# Mutating a minibinder against a DUF4156 protein

The starting design is an 88-residue helical minibinder with no reliably predicted position on its target, a DUF4156 domain-containing protein from Weeksellaceae.

Target sequence: MRYILPFTVLFLASCESSNDKCDCTQQRWERTAEYQGTSQTIVAATPWSGMGTEEPIGSNDCSLDGSLASAGVQTSTVLPNGNTRKEEYEYRITCY

Starting binder sequence: DLEKIRKAIRILKEYLASQEHPEYPPVSEETMKKALKILLEIFKEKAKEGKITEEEFKELEKYYYEGSIEAYKKFKELAKKLYRKVRQ

Modelled complex:
Amino acid sequence: MRYILPFTVLFLASCESSNDKCDCTQQRWERTAEYQGTSQTIVAATPWSGMGTEEPIGSNDCSLDGSLASAGVQTSTVLPNGNTRKEEYEYRITCY
Amino acid sequence: DLEKIRKAIRILKEYLASQEHPEYPPVSEETMKKALKILLEIFKEKAKEGKITEEEFKELEKYYYEGSIEAYKKFKELAKKLYRKVRQ
């Protein structure tokens, strides 16, 4: 059957939707950042560091790849110089 | 095998991110290349099993040997596509 079938099928048009499912995970990332006074200006920060392991999440939506599931500040400390040191975290989503 | 594939793809993603964003932790080229070799080994076996085509495996291998940042980006996208074929 070399017809073209395959073509393509006319491609069994419905197949496309199933090809968009991904396996999505999340992982915690942390950094320490120092802010000037009480402003949002960062004067120093460590690189973000991945913590623990990836954990599956209940989504297969590939468009979530690279987005944040959540983020926040673990601790905030006023330093002697008046700046603010924050231990920050993100839960980053990776989809495969 | 699926977890190993995901871990290796993630290492490649982190390497590529570190090349563009200094705020990301560095991943050495050696560590990244080990991850690529793991992917090549696994996908070579999947090609023997008929779960992916030999042409797809050869394309992945071509990007590995090209060795540019753009080739590694293509390697990553192809590896994700092949992972999704294999998991079915």
């Amino acid at each position: 059957m070399r017809y073209i079938l395959p073509f393509t099928v006319l491609f069994l048009a419905s197949c496309e939707s199933s090809n968009d499912k991904c396996d999505c995970t999340q992982q915690r990332w942390e950094r320490t950042a120092e802010y000037q006074g009480t402003s949002q200006t960062i004067v120093a920060a460590t690189p973000w560091s991945g913590m623990g392991t990836e954990e599956p999440i209940g989504s297969n939506d590939c468009s979530l790849d690279g987005s944040l599931a959540s983020a926040g500040v673990q601790t905030s400390t006023v330093l002697p110089n008046g700046n603010t040191r924050k231990e920050e975290y993100e839960y980053r989503i990776t989809c495969y | 095998d699926l977890e190993k594939i995901r871990k290796a793809i993630r290492i490649l993603k982190e390497y590529l991110a570190s090349q563009e964003h200094p705020e990301y932790p560095p991943v050495s080229e050696e560590t990244m290349k080990k991850a690529l070799k793991i992917l090549l080994e696994i996908f070579k076996e999947k090609a023997k099993e008929g779960k992916i085509t030999e042409e797809e495996f050869k394309e992945l291998e071509k990007y590995y040997y090209e060795g540019s940042i753009e080739a590694y980006k293509k390697f990553k996208e192809l590896a994700k596509k092949l992972y999704r074929k294999v998991r079915q």

All structures and outcomes here come from a prediction model rather than measurement, and real binding may differ. Each mutant changes one binder residue and is compared with the template, the best design so far.

## p.Tyr83Phe

Removing the hydroxyl from Tyr83 in helix 4 gives a predicted loss. Neither version has a dependable pose, so contacts cannot explain it. Tyr83 stays.

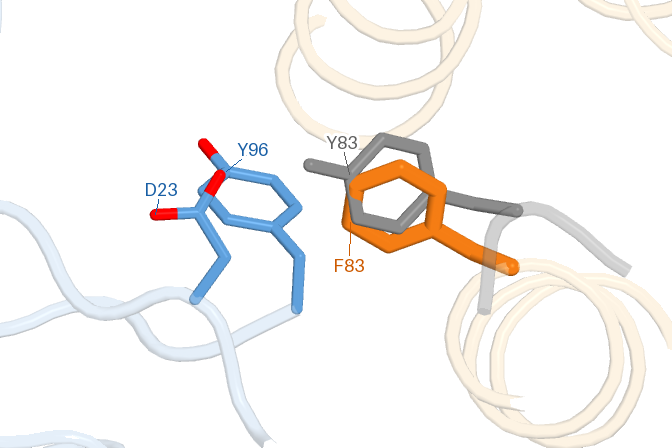
Binder p.Tyr83Phe is shown with target Asp23 and Tyr96, with the old side chain gray, the new one orange and target residues blue. Throughout, dashed lines are the polar contacts of just the one model drawn; only those that persist from model to model count as bonds in the text.

## p.Arg87Lys

This helix 4 mutant underperforms in silico. Lysine preserves the positive charge, but placement remains uncertain and the cause is unclear.

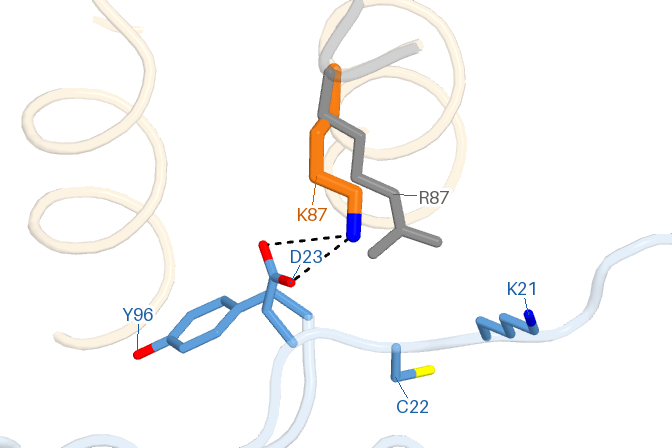
Binder p.Arg87Lys is shown with target Lys21, Cys22, Asp23 and Tyr96.

## p.Arg6Glu

With this charge reversal in helix 1, the design is expected to be a weaker binder. Again there is no settled interface to interpret, and the template is unchanged.

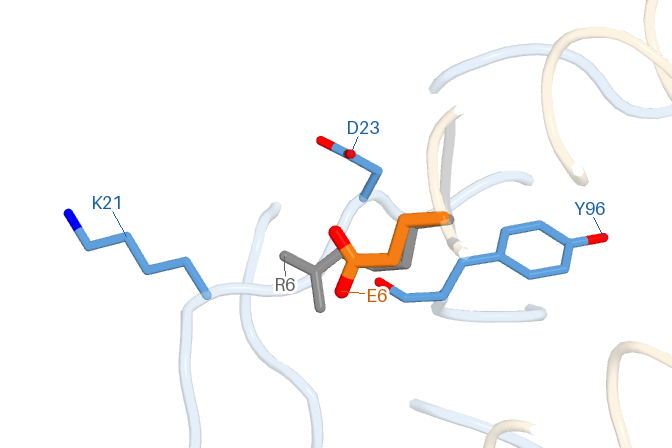
Binder p.Arg6Glu is shown with target Lys21, Asp23 and Tyr96, the old binder overlaid on the new pose.

## p.Arg10Tyr

Tyrosine at position 10 in helix 1 brings a predicted gain. A defined pose emerges, with Tyr10 hydrogen-bonding to target Gln27 and resting against Glu54 and Thr94. A rigid ring with a polar tip plausibly anchors this patch better than flexible arginine. The mutant becomes the template.

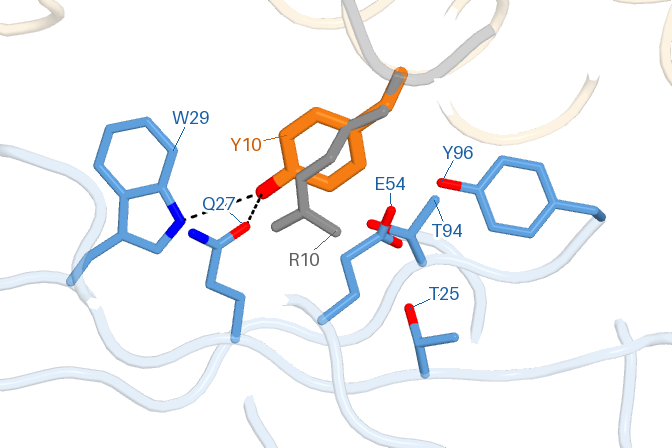
Binder p.Arg10Tyr is shown with target Thr25, Gln27, Trp29, Glu54, Thr94 and Tyr96.

## p.Pro25Glu

This loop mutant outperforms the template in silico. Pro25 lay against target Trp29, whereas Glu25 forms a backbone-to-backbone hydrogen bond with target Trp48, and both hydrogen-bonds to and packs against Ser49. Replacing proline frees the backbone and supplies an amide hydrogen, which may help the loops pair.

Elsewhere, binder Tyr10 gains packing on target Gln27, while binder Tyr24 loses a hydrogen bond to target Arg92. Glu25 is carried forward.

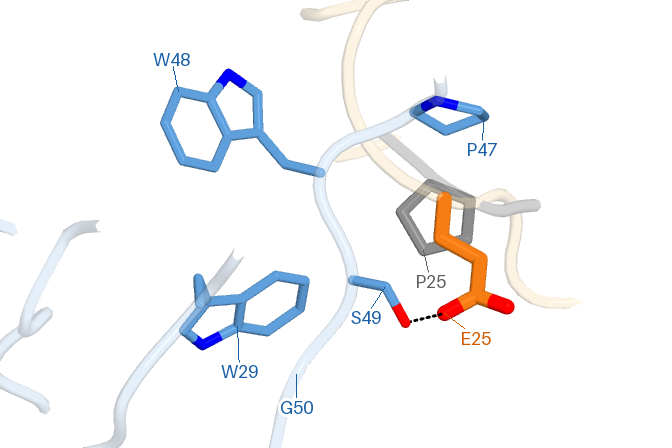
Binder p.Pro25Glu is shown with target Trp29, Pro47, Trp48, Ser49 and Gly50.

## p.Arg87Asp

Aspartate at position 87 causes a large predicted loss. In the template, Arg87 forms a salt bridge with target Asp23 and a hydrogen bond to the backbone of target Lys21. The mutant has no reliable pose, possibly because it replaces that attraction with repulsion between acids.

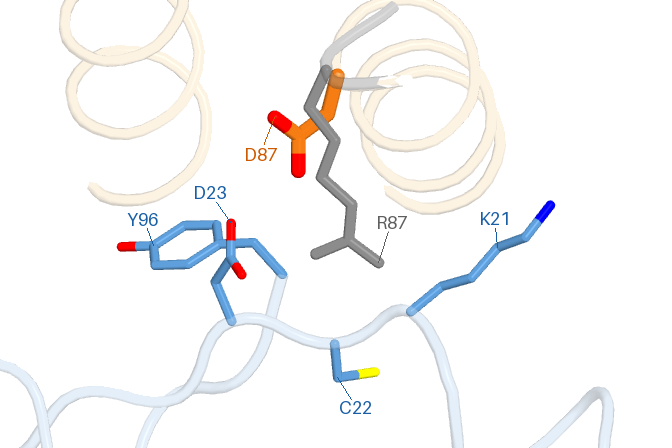
Binder p.Arg87Asp is shown with target Lys21, Cys22, Asp23 and Tyr96.

## p.Arg87Gln

The glutamine mutant is expected to be a much weaker binder. Gln87 hydrogen-bonds to target Asp23, but the salt bridge and the Lys21 backbone bond are gone. Polarity alone seems a poor substitute for arginine's charge and reach.

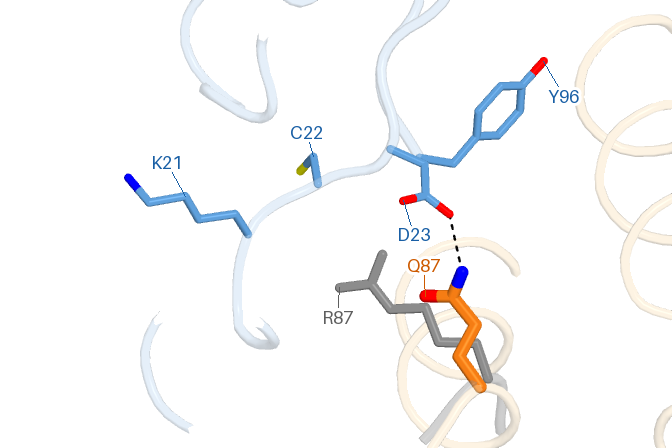
Binder p.Arg87Gln is shown with target Lys21, Cys22, Asp23 and Tyr96.

## p.Lys80Tyr

This helix 4 mutant underperforms by a wide margin in silico. Lys80 makes a salt bridge with target Asp65 and a hydrogen bond to the backbone of Cys95. Tyr80 only leans on target Tyr96, which apparently cannot make up for those polar contacts. Lys80 is retained.

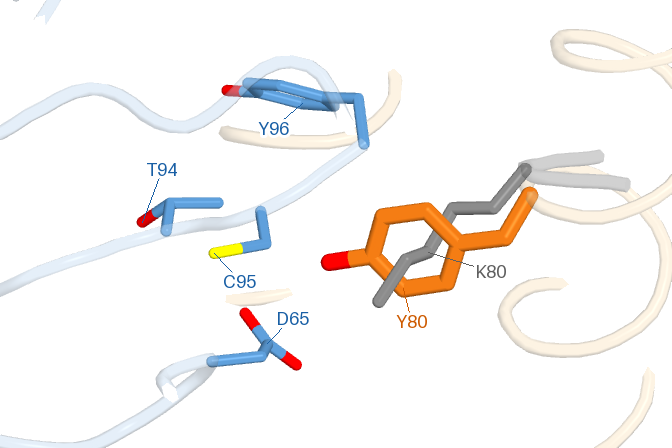
Binder p.Lys80Tyr is shown with target Asp65, Thr94, Cys95 and Tyr96.

## p.Glu25Phe

A large predicted loss follows from phenylalanine at loop position 25. The backbone bond to target Trp48 survives, but Glu25's hydrogen bond and packing with Ser49 both disappear. A bulky nonpolar ring seems ill suited to that small, polar neighbor.

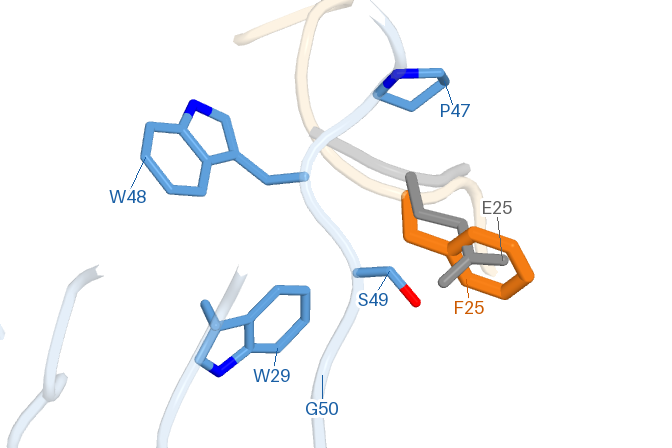
Binder p.Glu25Phe is shown with target Trp29, Pro47, Trp48, Ser49 and Gly50.

## p.Arg84Leu

With leucine here in helix 4, the design is expected to bind much more weakly. Arg84 lies against target Tyr96, while Leu84 merely grazes that residue and Lys21. Binder Arg6 gains a backbone hydrogen bond with target Tyr96, to no net benefit. Arginine's length and flat end probably cover the ring better.

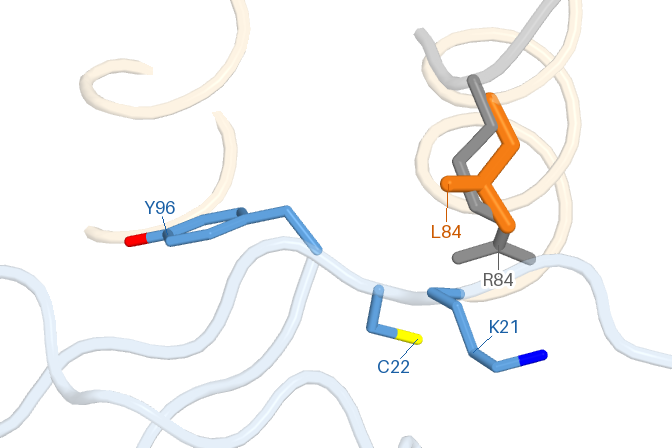
Binder p.Arg84Leu is shown with target Lys21, Cys22 and Tyr96.

## p.Tyr24Leu

This loop mutant strongly underperforms in silico. Tyr24 packs against target Trp48 and Arg92, but Leu24 reaches only Trp48, and binder Glu23 also loses its packing on that tryptophan. The broad aromatic ring likely spans the two target residues and steadies the loop.

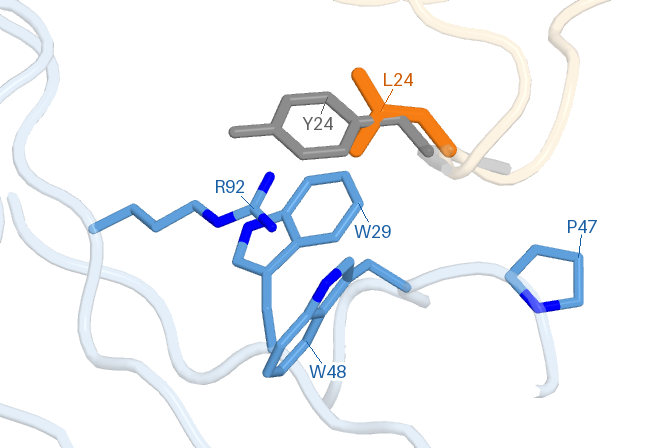
Binder p.Tyr24Leu is shown with target Trp29, Pro47, Trp48 and Arg92.

## p.Ile9Leu

Exchanging these isomers in helix 1 produces a predicted loss. Both contact target Tyr96, but in the mutant binder Glu23 stops packing on target Trp48, and binder Lys80 loses its bond to the target's Cys95 backbone. Altered branching may shift how the whole binder sits. Ile9 stays.

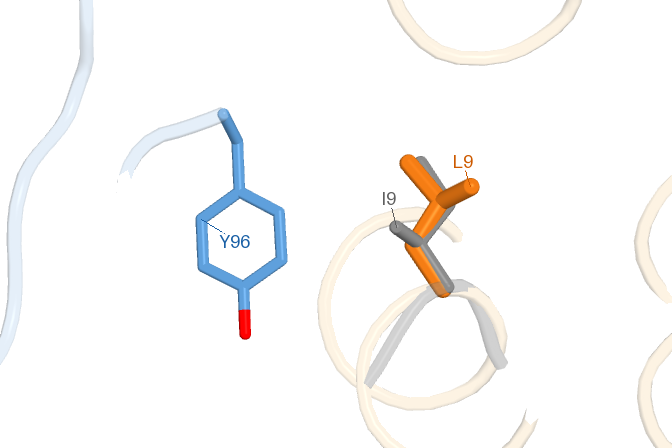
Binder p.Ile9Leu is shown with target Tyr96.

## p.Glu25Arg

Arginine at position 25 underperforms in silico. It keeps the backbone bond to target Trp48 and the packing on Ser49, but lacks glutamate's hydrogen bond to that serine, a plausible cause. Binder Tyr10 also trades contact with target Tyr96 for Trp29.

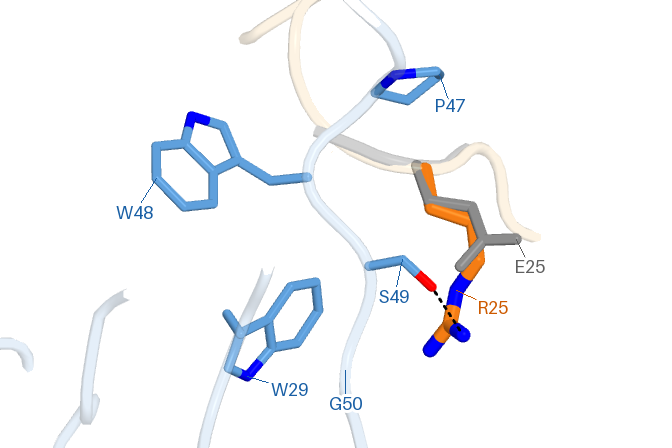
Binder p.Glu25Arg is shown with target Trp29, Pro47, Trp48, Ser49 and Gly50.

## p.Glu14Asn

This helix 1 mutant is expected to be a stronger binder. Glu14 and Asn14 both rest on target Trp29, and binder Tyr10 loses packing on target Tyr96, so the contacts do not explain the gain. A shorter, neutral side chain may be easier to accommodate beside the tryptophan. Asn14 joins the template.

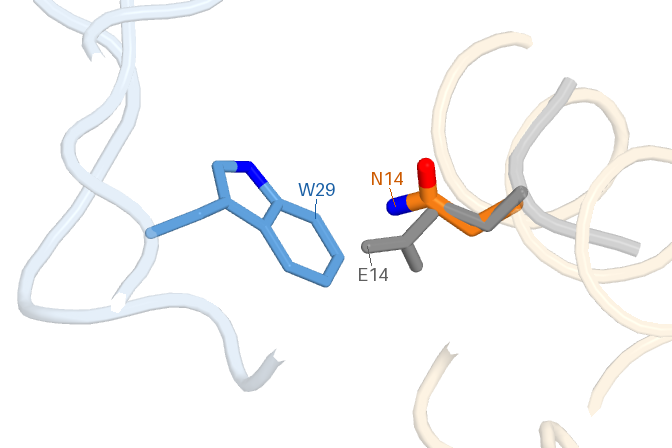
Binder p.Glu14Asn is shown with target Trp29.

## p.Glu23Ala

Trimming the binder's loop residue Glu23 to alanine gives a predicted loss. Its backbone still bonds to target Trp48, but neither it nor binder Tyr24 packs against that residue any longer. Glutamate's side chain seems to help hold the loop against the ring.

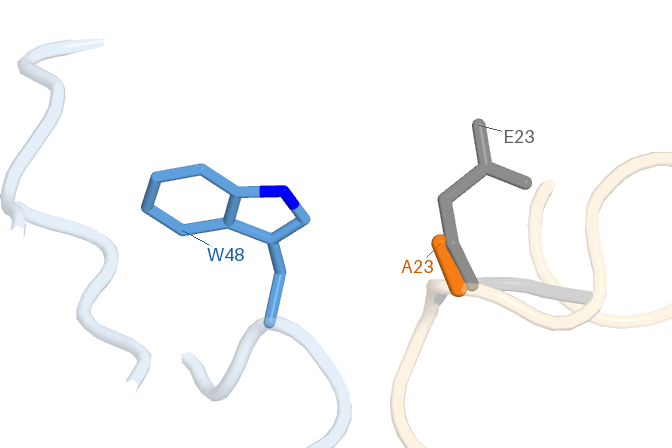
Binder p.Glu23Ala is shown with target Trp48.

## p.Arg87Tyr

The tyrosine mutant underperforms the template in silico. Tyr87 has no lasting contact with the target, giving up arginine's links to Lys21 and Asp23. Binder Arg6 now forms a salt bridge with target Asp23, which may explain why the loss is milder than with aspartate or glutamine.

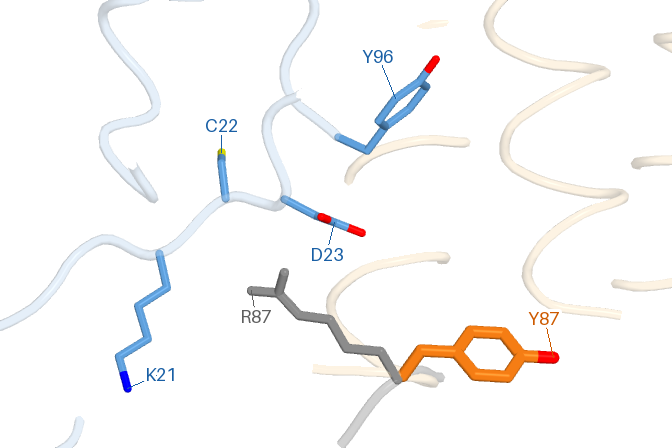
Binder p.Arg87Tyr is shown with target Lys21, Cys22, Asp23 and Tyr96.

## p.Glu25Leu

Leucine at position 25 is expected to make a weaker binder. It keeps the backbone bond to target Trp48 and packs on Pro47 as well as Ser49. Like phenylalanine and arginine, however, it makes no hydrogen bond to Ser49, suggesting that this bond matters more than extra packing.

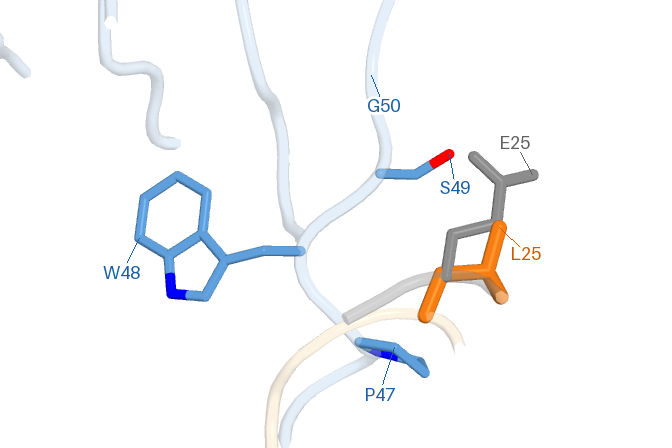
Binder p.Glu25Leu is shown with target Pro47, Trp48, Ser49 and Gly50.

## p.Glu23Leu

The predicted loss from this loop mutation is large. Leu23 retains the backbone bond to target Trp48 but not glutamate's packing, so hydrophobicity alone does not secure a fit. Binder Glu25 gains a hydrogen bond to the backbone of target Gly50. The contacts leave unclear why leucine fares worse than alanine.

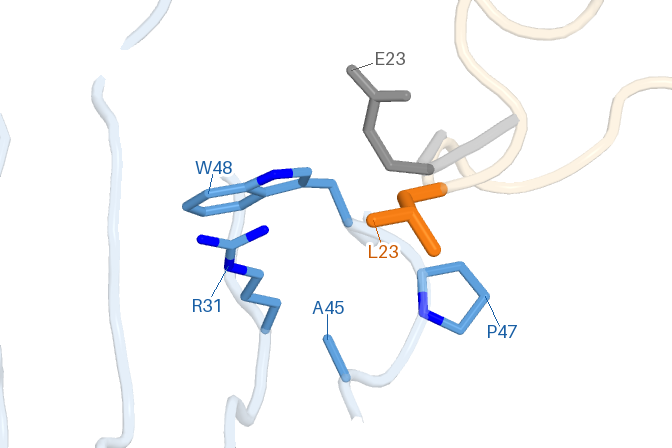
Binder p.Glu23Leu is shown with target Arg31, Ala45, Pro47 and Trp48.

## p.Tyr10Met

Methionine at this helix 1 position underperforms in silico. It still lies against target Glu54 and Thr94, but loses tyrosine's hydrogen bond and packing with Gln27. The ring and its hydroxyl probably serve that part of the patch better, and Tyr10 stays.

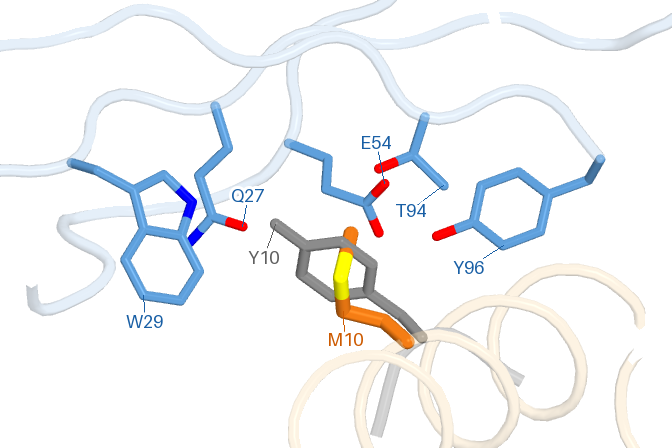
Binder p.Tyr10Met is shown with target Gln27, Trp29, Glu54, Thr94 and Tyr96.

## The final design

The best design combines p.Arg10Tyr, p.Pro25Glu and p.Glu14Asn. It far outperforms the starting design in silico, and its interface is predicted with confidence.

Final binder sequence: DLEKIRKAIYILKNYLASQEHPEYEPVSEETMKKALKILLEIFKEKAKEGKITEEEFKELEKYYYEGSIEAYKKFKELAKKLYRKVRQ

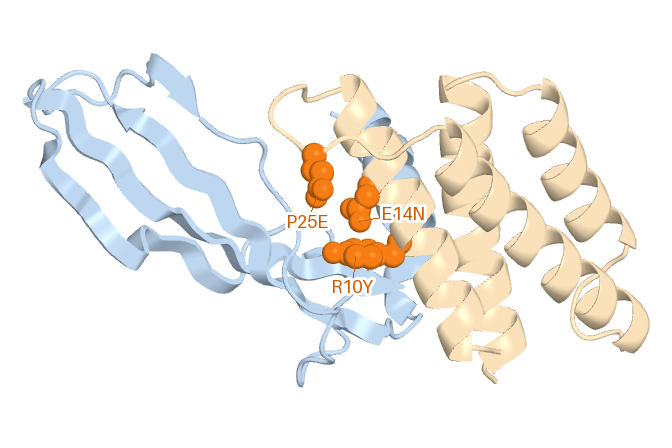
The final complex shows the target in pale blue, the binder in pale orange and side chains that differ from the start as orange spheres.

## What this target wants from a binder

In helix 1, the predictions favor a hydrogen-bonding aromatic at position 10, where tyrosine engages target Gln27, Glu54 and Thr94. They prefer isoleucine to leucine at 9, against target Tyr96, and asparagine to glutamate at 14, against target Trp29. Binder Arg6 also packs on Tyr96, and binder Lys13 hydrogen-bonds to Thr94, though neither was varied in a defined pose.

In the binder's loop, the predictions favor backbone pairing of positions 23 and 25 with target Trp48, supported by suitable side chains. Glu23 lies against that tryptophan, aromatic Tyr24 spans it and target Arg92, and Glu25 hydrogen-bonds to target Ser49.

In helix 4, they favor long, positively charged side chains: Lys80 for target Asp65 and the Cys95 backbone, Arg84 for target Tyr96, and Arg87 for target Asp23 and the Lys21 backbone. Binder Tyr83 adds a hydrogen bond to Asp23 and packing on both it and Tyr96.

The predictions argue against removing those positive charges, shrinking the ring at 24, keeping proline at 25, or replacing the loop glutamates with hydrophobic residues. In these models, added nonpolar surface does not repay the loss of a well-placed salt bridge or hydrogen bond.